# Antibody Fv variants against the BAZ1A bromodomain

Target, the BAZ1A bromodomain (UniProt Q9NRL2): GGVHELSAFEQLVVELVRHDDSWPFLKLVSKIQVPDYYDIIKKPIALNIIREKVNKCEYKLASEFIDDIELMFSNCFEYNPRNTSEAKAGTRLQAFFHIQAQKL

Starting Fv, numbered sequentially along each chain: VH: QVQLQESGPGLVKPSQTLSLTCTVSGYSISSGYYWHWIRQHPGKGLEWIGSIHRSGDTEYNPSLKSLVTISADTSKNQFSLKLSSVTAADTAVYYCARTDYYWGSHRYGMDVWGQGTTVTVSS VL: DIQMTQSPSSVSASVGDRVTITCKASQSISSYVAWYQQKPGKAPEPLIYDASSLESGVPSRFSGSGSGTDFTLTISSLQPEDFATYYCQQFYSTPYTFGQGTKLEIK

This is the structural model for those sequences.
Amino acid sequence: GGVHELSAFEQLVVELVRHDDSWPFLKLVSKIQVPDYYDIIKKPIALNIIREKVNKCEYKLASEFIDDIELMFSNCFEYNPRNTSEAKAGTRLQAFFHIQAQKL
Amino acid sequence: QVQLQESGPGLVKPSQTLSLTCTVSGYSISSGYYWHWIRQHPGKGLEWIGSIHRSGDTEYNPSLKSLVTISADTSKNQFSLKLSSVTAADTAVYYCARTDYYWGSHRYGMDVWGQGTTVTVSS
Amino acid sequence: DIQMTQSPSSVSASVGDRVTITCKASQSISSYVAWYQQKPGKAPEPLIYDASSLESGVPSRFSGSGSGTDFTLTISSLQPEDFATYYCQQFYSTPYTFGQGTKLEIK
Repeated sequence: GGVHELSAFEQLVVELVRHDDSWPFLKLVSKIQVPDYYDIIKKPIALNIIREKVNKCEYKLASEFIDDIELMFSNCFEYNPRNTSEAKAGTRLQAFFHIQAQKL
Repeated sequence: QVQLQESGPGLVKPSQTLSLTCTVSGYSISSGYYWHWIRQHPGKGLEWIGSIHRSGDTEYNPSLKSLVTISADTSKNQFSLKLSSVTAADTAVYYCARTDYYWGSHRYGMDVWGQGTTVTVSS
Repeated sequence: DIQMTQSPSSVSASVGDRVTITCKASQSISSYVAWYQQKPGKAPEPLIYDASSLESGVPSRFSGSGSGTDFTLTISSLQPEDFATYYCQQFYSTPYTFGQGTKLEIK
């Protein structure tokens, strides 16, 4: 993507980070303090990593950016039971993301 | 250092509303994840009453759901419990507690507790 | 609701003894268990989170283990300050239920 597309990715990530339900997704889960997470989740990702990839221009297509965001939510739903606050936050943030992603 | 302190009346009459406040110092409640109320009945174990998430979402023990309200006031760095229509069965020590942000609510349990406040429900 | 069943309900032990307390969940809860120590007239104090991770400042004689349904708190060499009531709590789903407690008494 061009400069305008990268700016749109950055703006969307900023909106996700500022959302009240972003708290489970801000940073990677610590392997030291949550050792079984990485036994279950094979492709960990978080908003800080996605933002770093945007800043380093690592996304060539909007679909690659969307794939990382959707992976982030998929990991949440795989690891956390449906009735947990993490999964509920994931559901609400994903709905917000789907609305914002229409602008890409 | 984070400190939590419960406050409210120690004696409440049956059928009234029990109101408690947890004052948080050394930490902003908007930075936390979950703020909990727990009680301990005389001679019995601990019972989770409910929680408020930093988003404002609340979760309540189903056994108390129609009677409980938990709310937060970020400007005062406080969160509160209201329990309506109390009976003698609501006599307990009430605690507030925190679950830390970094790990999400499921992983850390309740890492900081208030000292507890005794509430007696009696005519 | 997920029930947490502790055993034994009480233990009489001497200073220096190894003590094991177990907690069984009514369904699989992964590692979403915390352990607390409560002394009379005091609030519970966190000991263990995530089944096996020690909270800051907790002596190394305390350890936790388990996954799924069966969890264990072990005190490897009991000290005078360890006589207390111990609780497990699950954090898998609401309501976040506690075990009924295990009272550890001096023999």

All structures and binding outcomes here are predictions, not measurements.

## Variant 1: heavy-chain Phe107

With phenylalanine in place of heavy-chain Arg107, the Fv is predicted to bind as poorly as its parent, the starting design. Neither docks convincingly, so no contacts explain what removing this CDR-H3 charge does. The change is dropped.

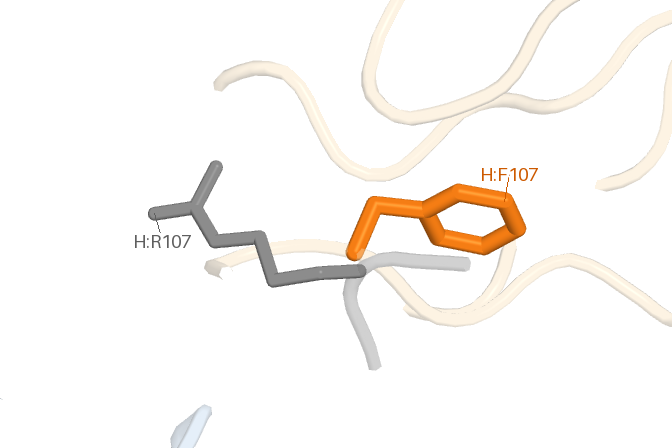
Heavy-chain position 107, with the old arginine gray and the new phenylalanine orange; target residues, blue in close-ups, are too distant to appear. Each close-up shows one of several predicted models, with close polar atoms joined by dashes; some don't hold up in repeat predictions, and the text doesn't count them.

## Variant 2: heavy-chain Tyr53 and Asp59

With tyrosine in place of heavy-chain His53 and aspartate in place of Glu59, modelled association seems to stay just as poor. These CDR-H2 changes yield no reliable placement, and both are dropped.

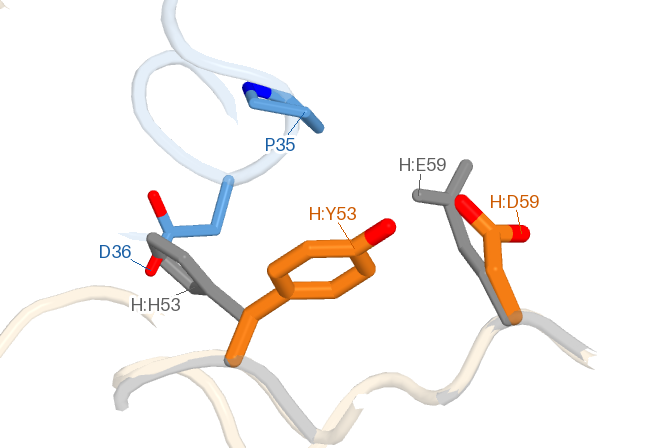
Heavy-chain Tyr53 and Asp59, with target Pro35 and Asp36.

## Variant 3: heavy-chain Asp59, light-chain Arg30 and Asn31

Aspartate in place of heavy-chain Glu59, with arginine and asparagine in place of light-chain Ser30 and Ser31, is expected to raise affinity greatly. A defined interface appears. Heavy-chain Asp59 forms a salt bridge with target Lys88, while light-chain Arg30, in CDR-L1, pairs with target Glu86 and rests against Val34. Light-chain Asn31 makes no lasting contact.

Matching two opposite charges on one target helix plausibly orients the Fv, although no change is isolated. This becomes the parent.

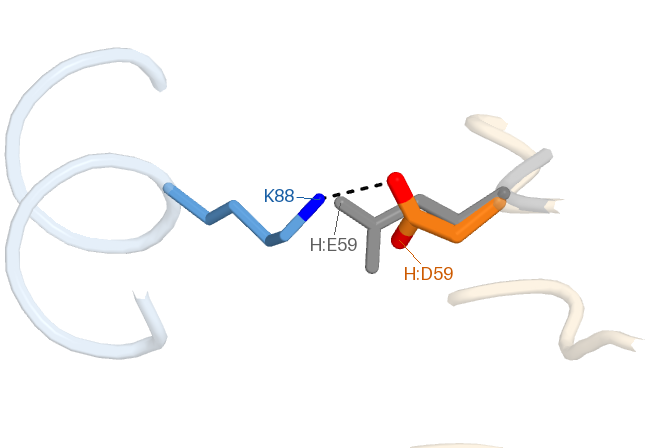
Heavy-chain Asp59, with target Lys88.

## Variant 4: light-chain Ser30, Ser31 and Tyr50

The sequence with serines in place of light-chain Arg30 and Asn31, and tyrosine in place of Asp50, is computed to bind far more loosely. The Fv no longer docks reliably. Losing the bridge to target Glu86 may contribute, as may the bulky new CDR-L2 ring, though light-chain Asp50 has no stable target contact. The parent stays.

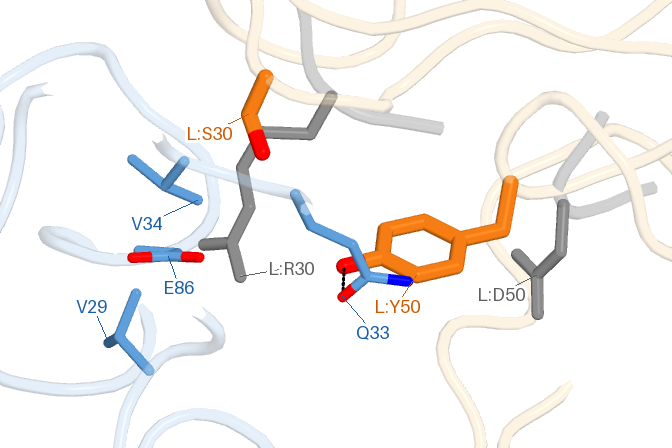
Light-chain Ser30 and Tyr50, with target Val29, Gln33, Val34 and Glu86.

## Variant 5: light-chain Glu27, Ser30 and Ser31

In predicted binding, the variant with glutamate in place of light-chain Gln27 and serines in place of Arg30 and Asn31 is severely impaired. Docking is again uncertain. Light-chain Gln27 does not steadily engage the target, so suspicion falls on the serines shared with variant 4. The parent stays.

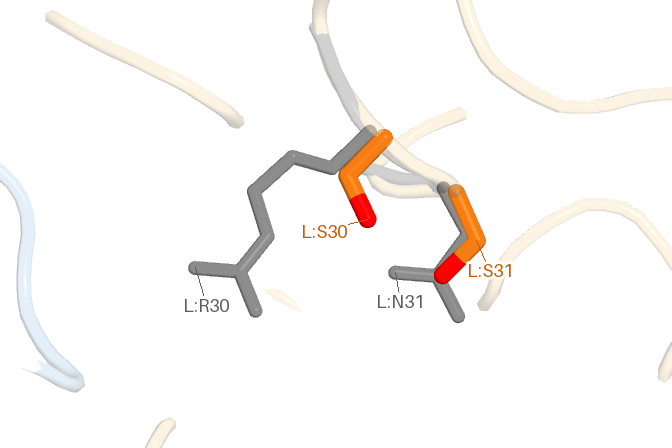
Light-chain Ser30 and Ser31, with no target residue near enough to draw.

## Variant 6: heavy-chain Asp102, light-chain Ser30 and Ser31

With aspartate in place of heavy-chain Tyr102 and serines in place of light-chain Arg30 and Asn31, the Fv is predicted to bind about as strongly as the parent. The bridge to target Glu86 disappears, and the serines only graze the target's Gln33–Val34 loop. The arginine therefore seems dispensable in this background. Neither residue at heavy-chain 102 holds a target contact, leaving any compensation unexplained. The parent stays.

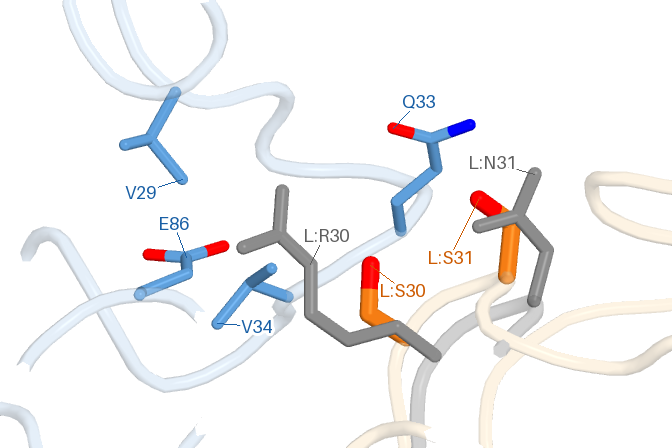
Light-chain Ser30 and Ser31, with target Val29, Gln33, Val34 and Glu86.

## Variant 7: light-chain Ser30, Ser31 and Ser94

With serines in place of light-chain Arg30, Asn31 and Thr94, modelled association seems to deteriorate. In CDR-L3, Ser94 keeps the backbone hydrogen bonds to target Asn83, and both it and light-chain Tyr96 gain hydrogen bonds to target Lys88. However, heavy-chain Asp59 loses its packing against that lysine, and the bridge to target Glu86 is gone. The gains apparently fall short of the losses, and the parent stays.

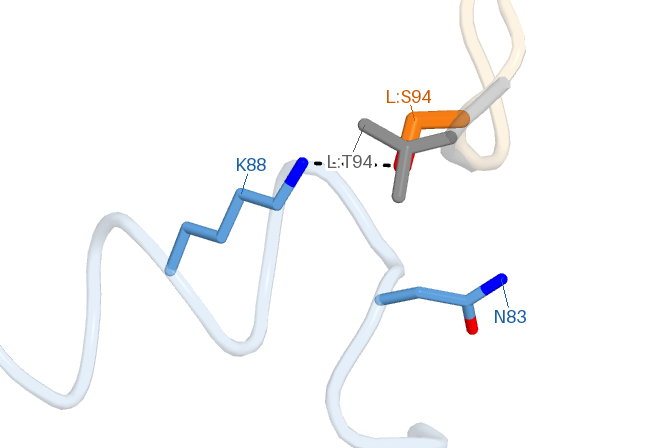
Light-chain Ser94, with target Asn83 and Lys88.

## Variant 8: light-chain Thr31

Threonine in place of light-chain Asn31 is expected to lower affinity sharply. The threonine merely brushes target Gln33, yet the Fv shifts. Heavy-chain His53 loses its hydrogen bond to target Arg92, and heavy-chain Trp103 loses its bond to the backbone of target Val17. In this background, the branched side chain may disturb how the loops sit. The change is dropped.

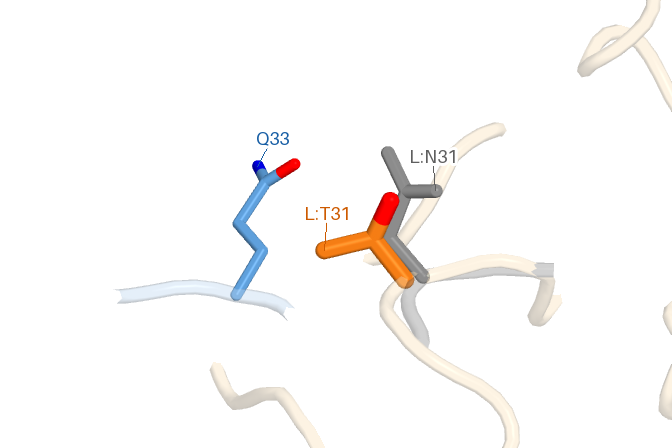
Light-chain Thr31, with target Gln33.

## Variant 9: heavy-chain Glu102 and Phe108, light-chain Thr31, Trp91 and Gly93

This sequence has glutamate and phenylalanine in place of heavy-chain Tyr102 and Tyr108, and threonine, tryptophan and glycine in place of light-chain Asn31, Phe91 and Ser93. It is computed to bind more tightly.

Heavy-chain Phe108 keeps the tyrosine's contact with target Trp23 and also reaches Ser85, so a less polar ring may suit this spot. Light-chain Trp91 preserves a backbone hydrogen bond to target Ser85, while light-chain Gly93 gives up close packing against target Asn83 and Thr84. Heavy-chain Glu102 and light-chain Thr31 make no persistent contact, and why the threonine is tolerated here is unclear. All five changes enter the new parent, with none individually credited.

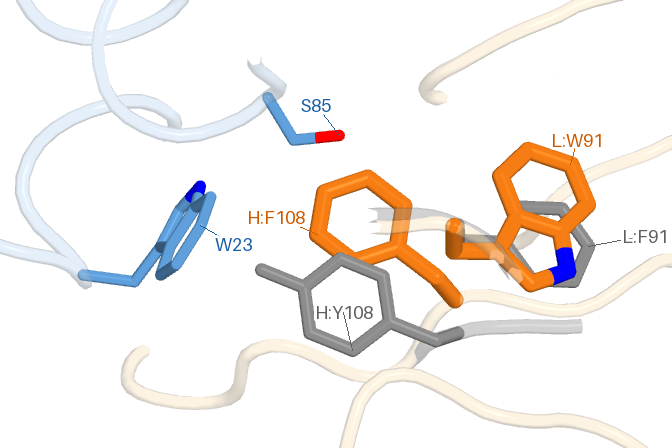
Heavy-chain Phe108 and light-chain Trp91, with target Trp23 and Ser85.

## Variant 10: light-chain Tyr30

In predicted binding, the variant with tyrosine in place of light-chain Arg30 is essentially unchanged. The salt bridge gives way to ring packing against target Val34, Tyr79 and Glu86, plus a hydrogen bond to Asn80. Other light-chain residues gain contacts with target Gln33 and Asn80, while heavy-chain Tyr34 loses its bond to target Arg92. The trade looks even, and the parent stays.

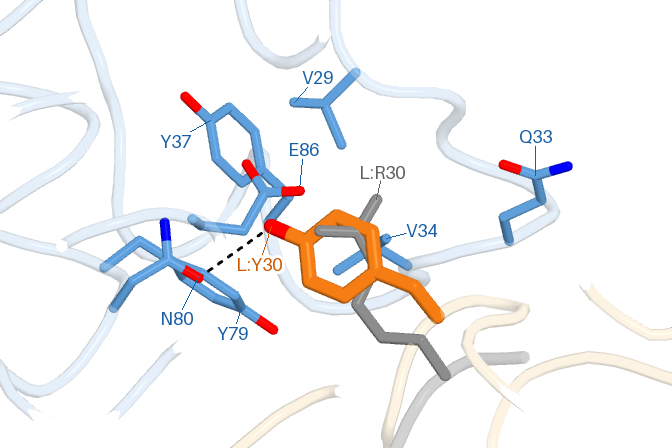
Light-chain Tyr30, with target residues including Val34, Tyr79, Asn80 and Glu86.

## Variant 11: light-chain Gln55 and Ala93

With glutamine in place of light-chain Glu55 and alanine in place of Gly93, the Fv is predicted to bind about as strongly as the parent. Alanine settles against target Asn83 and Thr84, which glycine only skims, and light-chain Arg30 adds contacts with target Tyr79, Asn80 and Glu86. Light-chain position 55 remains unengaged. The extra contacts bring no evident benefit, and neither change is kept.

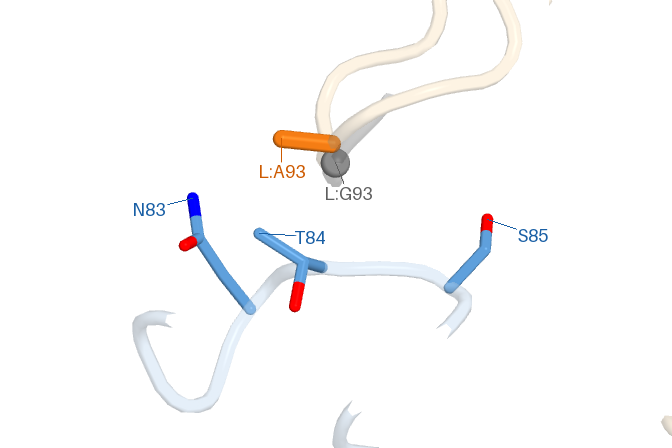
Light-chain Ala93, with target Asn83, Thr84 and Ser85.

## Variant 12: heavy-chain Phe101, light-chain Ala93

With phenylalanine in place of heavy-chain Tyr101 and alanine in place of light-chain Gly93, modelled association seems to improve. Either CDR-H3 ring lies against target Asp20, and alanine again fits against target Asn83 and Thr84. Since alanine brings no net gain in variant 11, removing the hydroxyl may matter, perhaps by making the ring easier to bury. Neither change is tested alone, and both enter the new parent.

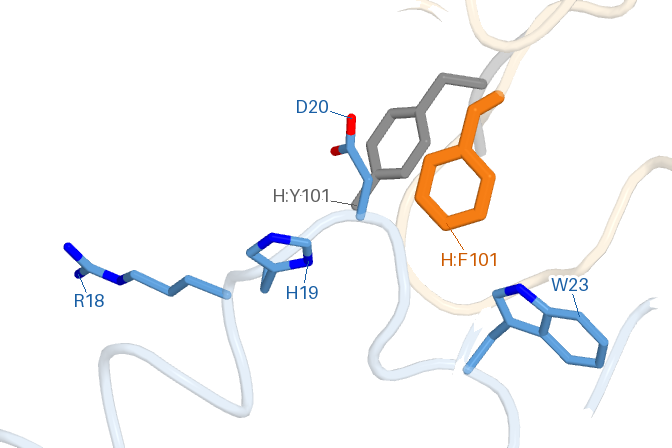
Heavy-chain Phe101, with target Arg18, His19, Asp20 and Trp23.

## Variant 13: heavy-chain Leu108, light-chain His94

Leucine in place of heavy-chain Phe108, with histidine in place of light-chain Thr94, is expected to leave affinity roughly intact. Leucine still meets target Trp23, suggesting that an aliphatic side chain can serve. Histidine keeps the main-chain bonds to target Asn83, exchanging threonine's side-chain bond for packing against target Lys88. Packing is also gained at target Asp21 and Trp23, but heavy-chain Trp103 loses its bond to target Val17. The parent stays.

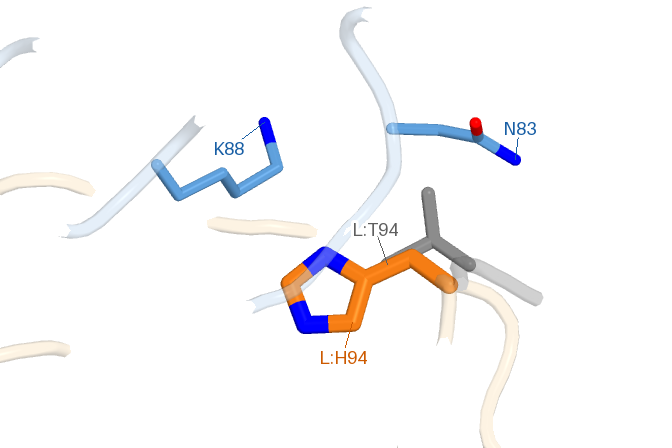
Light-chain His94, with target Asn83 and Lys88.

## Variant 14: heavy-chain Thr105

The sequence with threonine in place of heavy-chain Ser105 is computed to bind with about the same tightness. Neither residue consistently touches the target. Neighbouring heavy-chain His106 gains a hydrogen bond to the backbone of target Trp23, without apparent benefit. The parent stays.

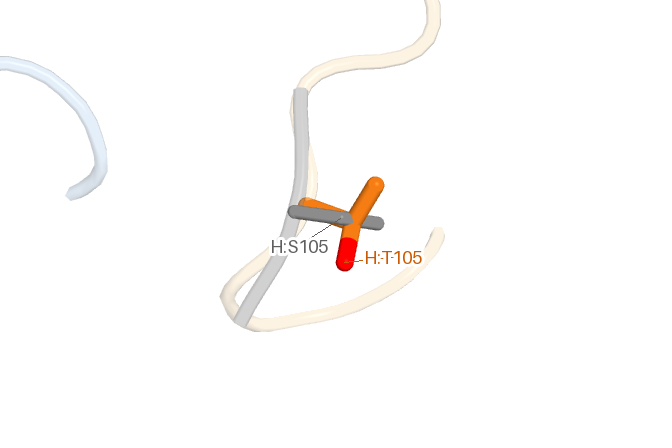
Heavy-chain Thr105, with no target residue near enough to draw.

## The final design

Variant 12 is the best overall, predicted to bind far more strongly than the start. It carries heavy-chain Asp59, Phe101, Glu102 and Phe108, and light-chain Arg30, Thr31, Trp91 and Ala93.

Final sequence: VH: QVQLQESGPGLVKPSQTLSLTCTVSGYSISSGYYWHWIRQHPGKGLEWIGSIHRSGDTDYNPSLKSLVTISADTSKNQFSLKLSSVTAADTAVYYCARTDFEWGSHRFGMDVWGQGTTVTVSS VL: DIQMTQSPSSVSASVGDRVTITCKASQSIRTYVAWYQQKPGKAPEPLIYDASSLESGVPSRFSGSGSGTDFTLTISSLQPEDFATYYCQQWYATPYTFGQGTKLEIK

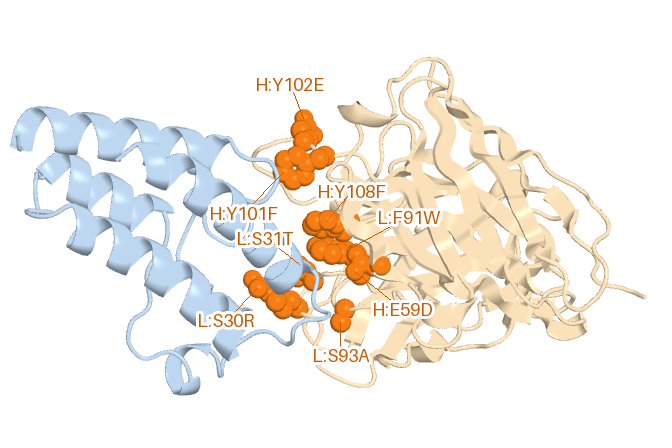
The final complex, with the target pale blue, the binder pale orange and the changed side chains as orange spheres.

## What this target wants from a binder

The predictions favor complementary charges: heavy-chain Asp59 facing target Lys88, heavy-chain Arg54 facing target Asp20, and light-chain Arg30 facing target Glu86. Tyrosine can replace that last arginine, whereas serines at light-chain 30 and 31 usually accompany weaker predicted binding.

They also favor hydrophobic bulk in CDR-H3, with Phe101 against target Asp20, Trp103 against target Val17, Arg18 and Leu26, and phenylalanine or leucine at 108 against target Trp23. Polar rings supply hydrogen bonds, from heavy-chain Tyr33 to target Asp21 and Trp23, heavy-chain Tyr34 and His53 to target Arg92, and light-chain Tyr32 to target Glu86.

Light-chain residues 91–94 hold target Asn83–Ser85 largely through backbone hydrogen bonds, so the loop's shape seems worth preserving, with a small residue such as alanine at 93. Avoid assuming that positions without contacts are free to vary: threonine at light-chain 31 sharply lowers predicted affinity in one background and is tolerated in another.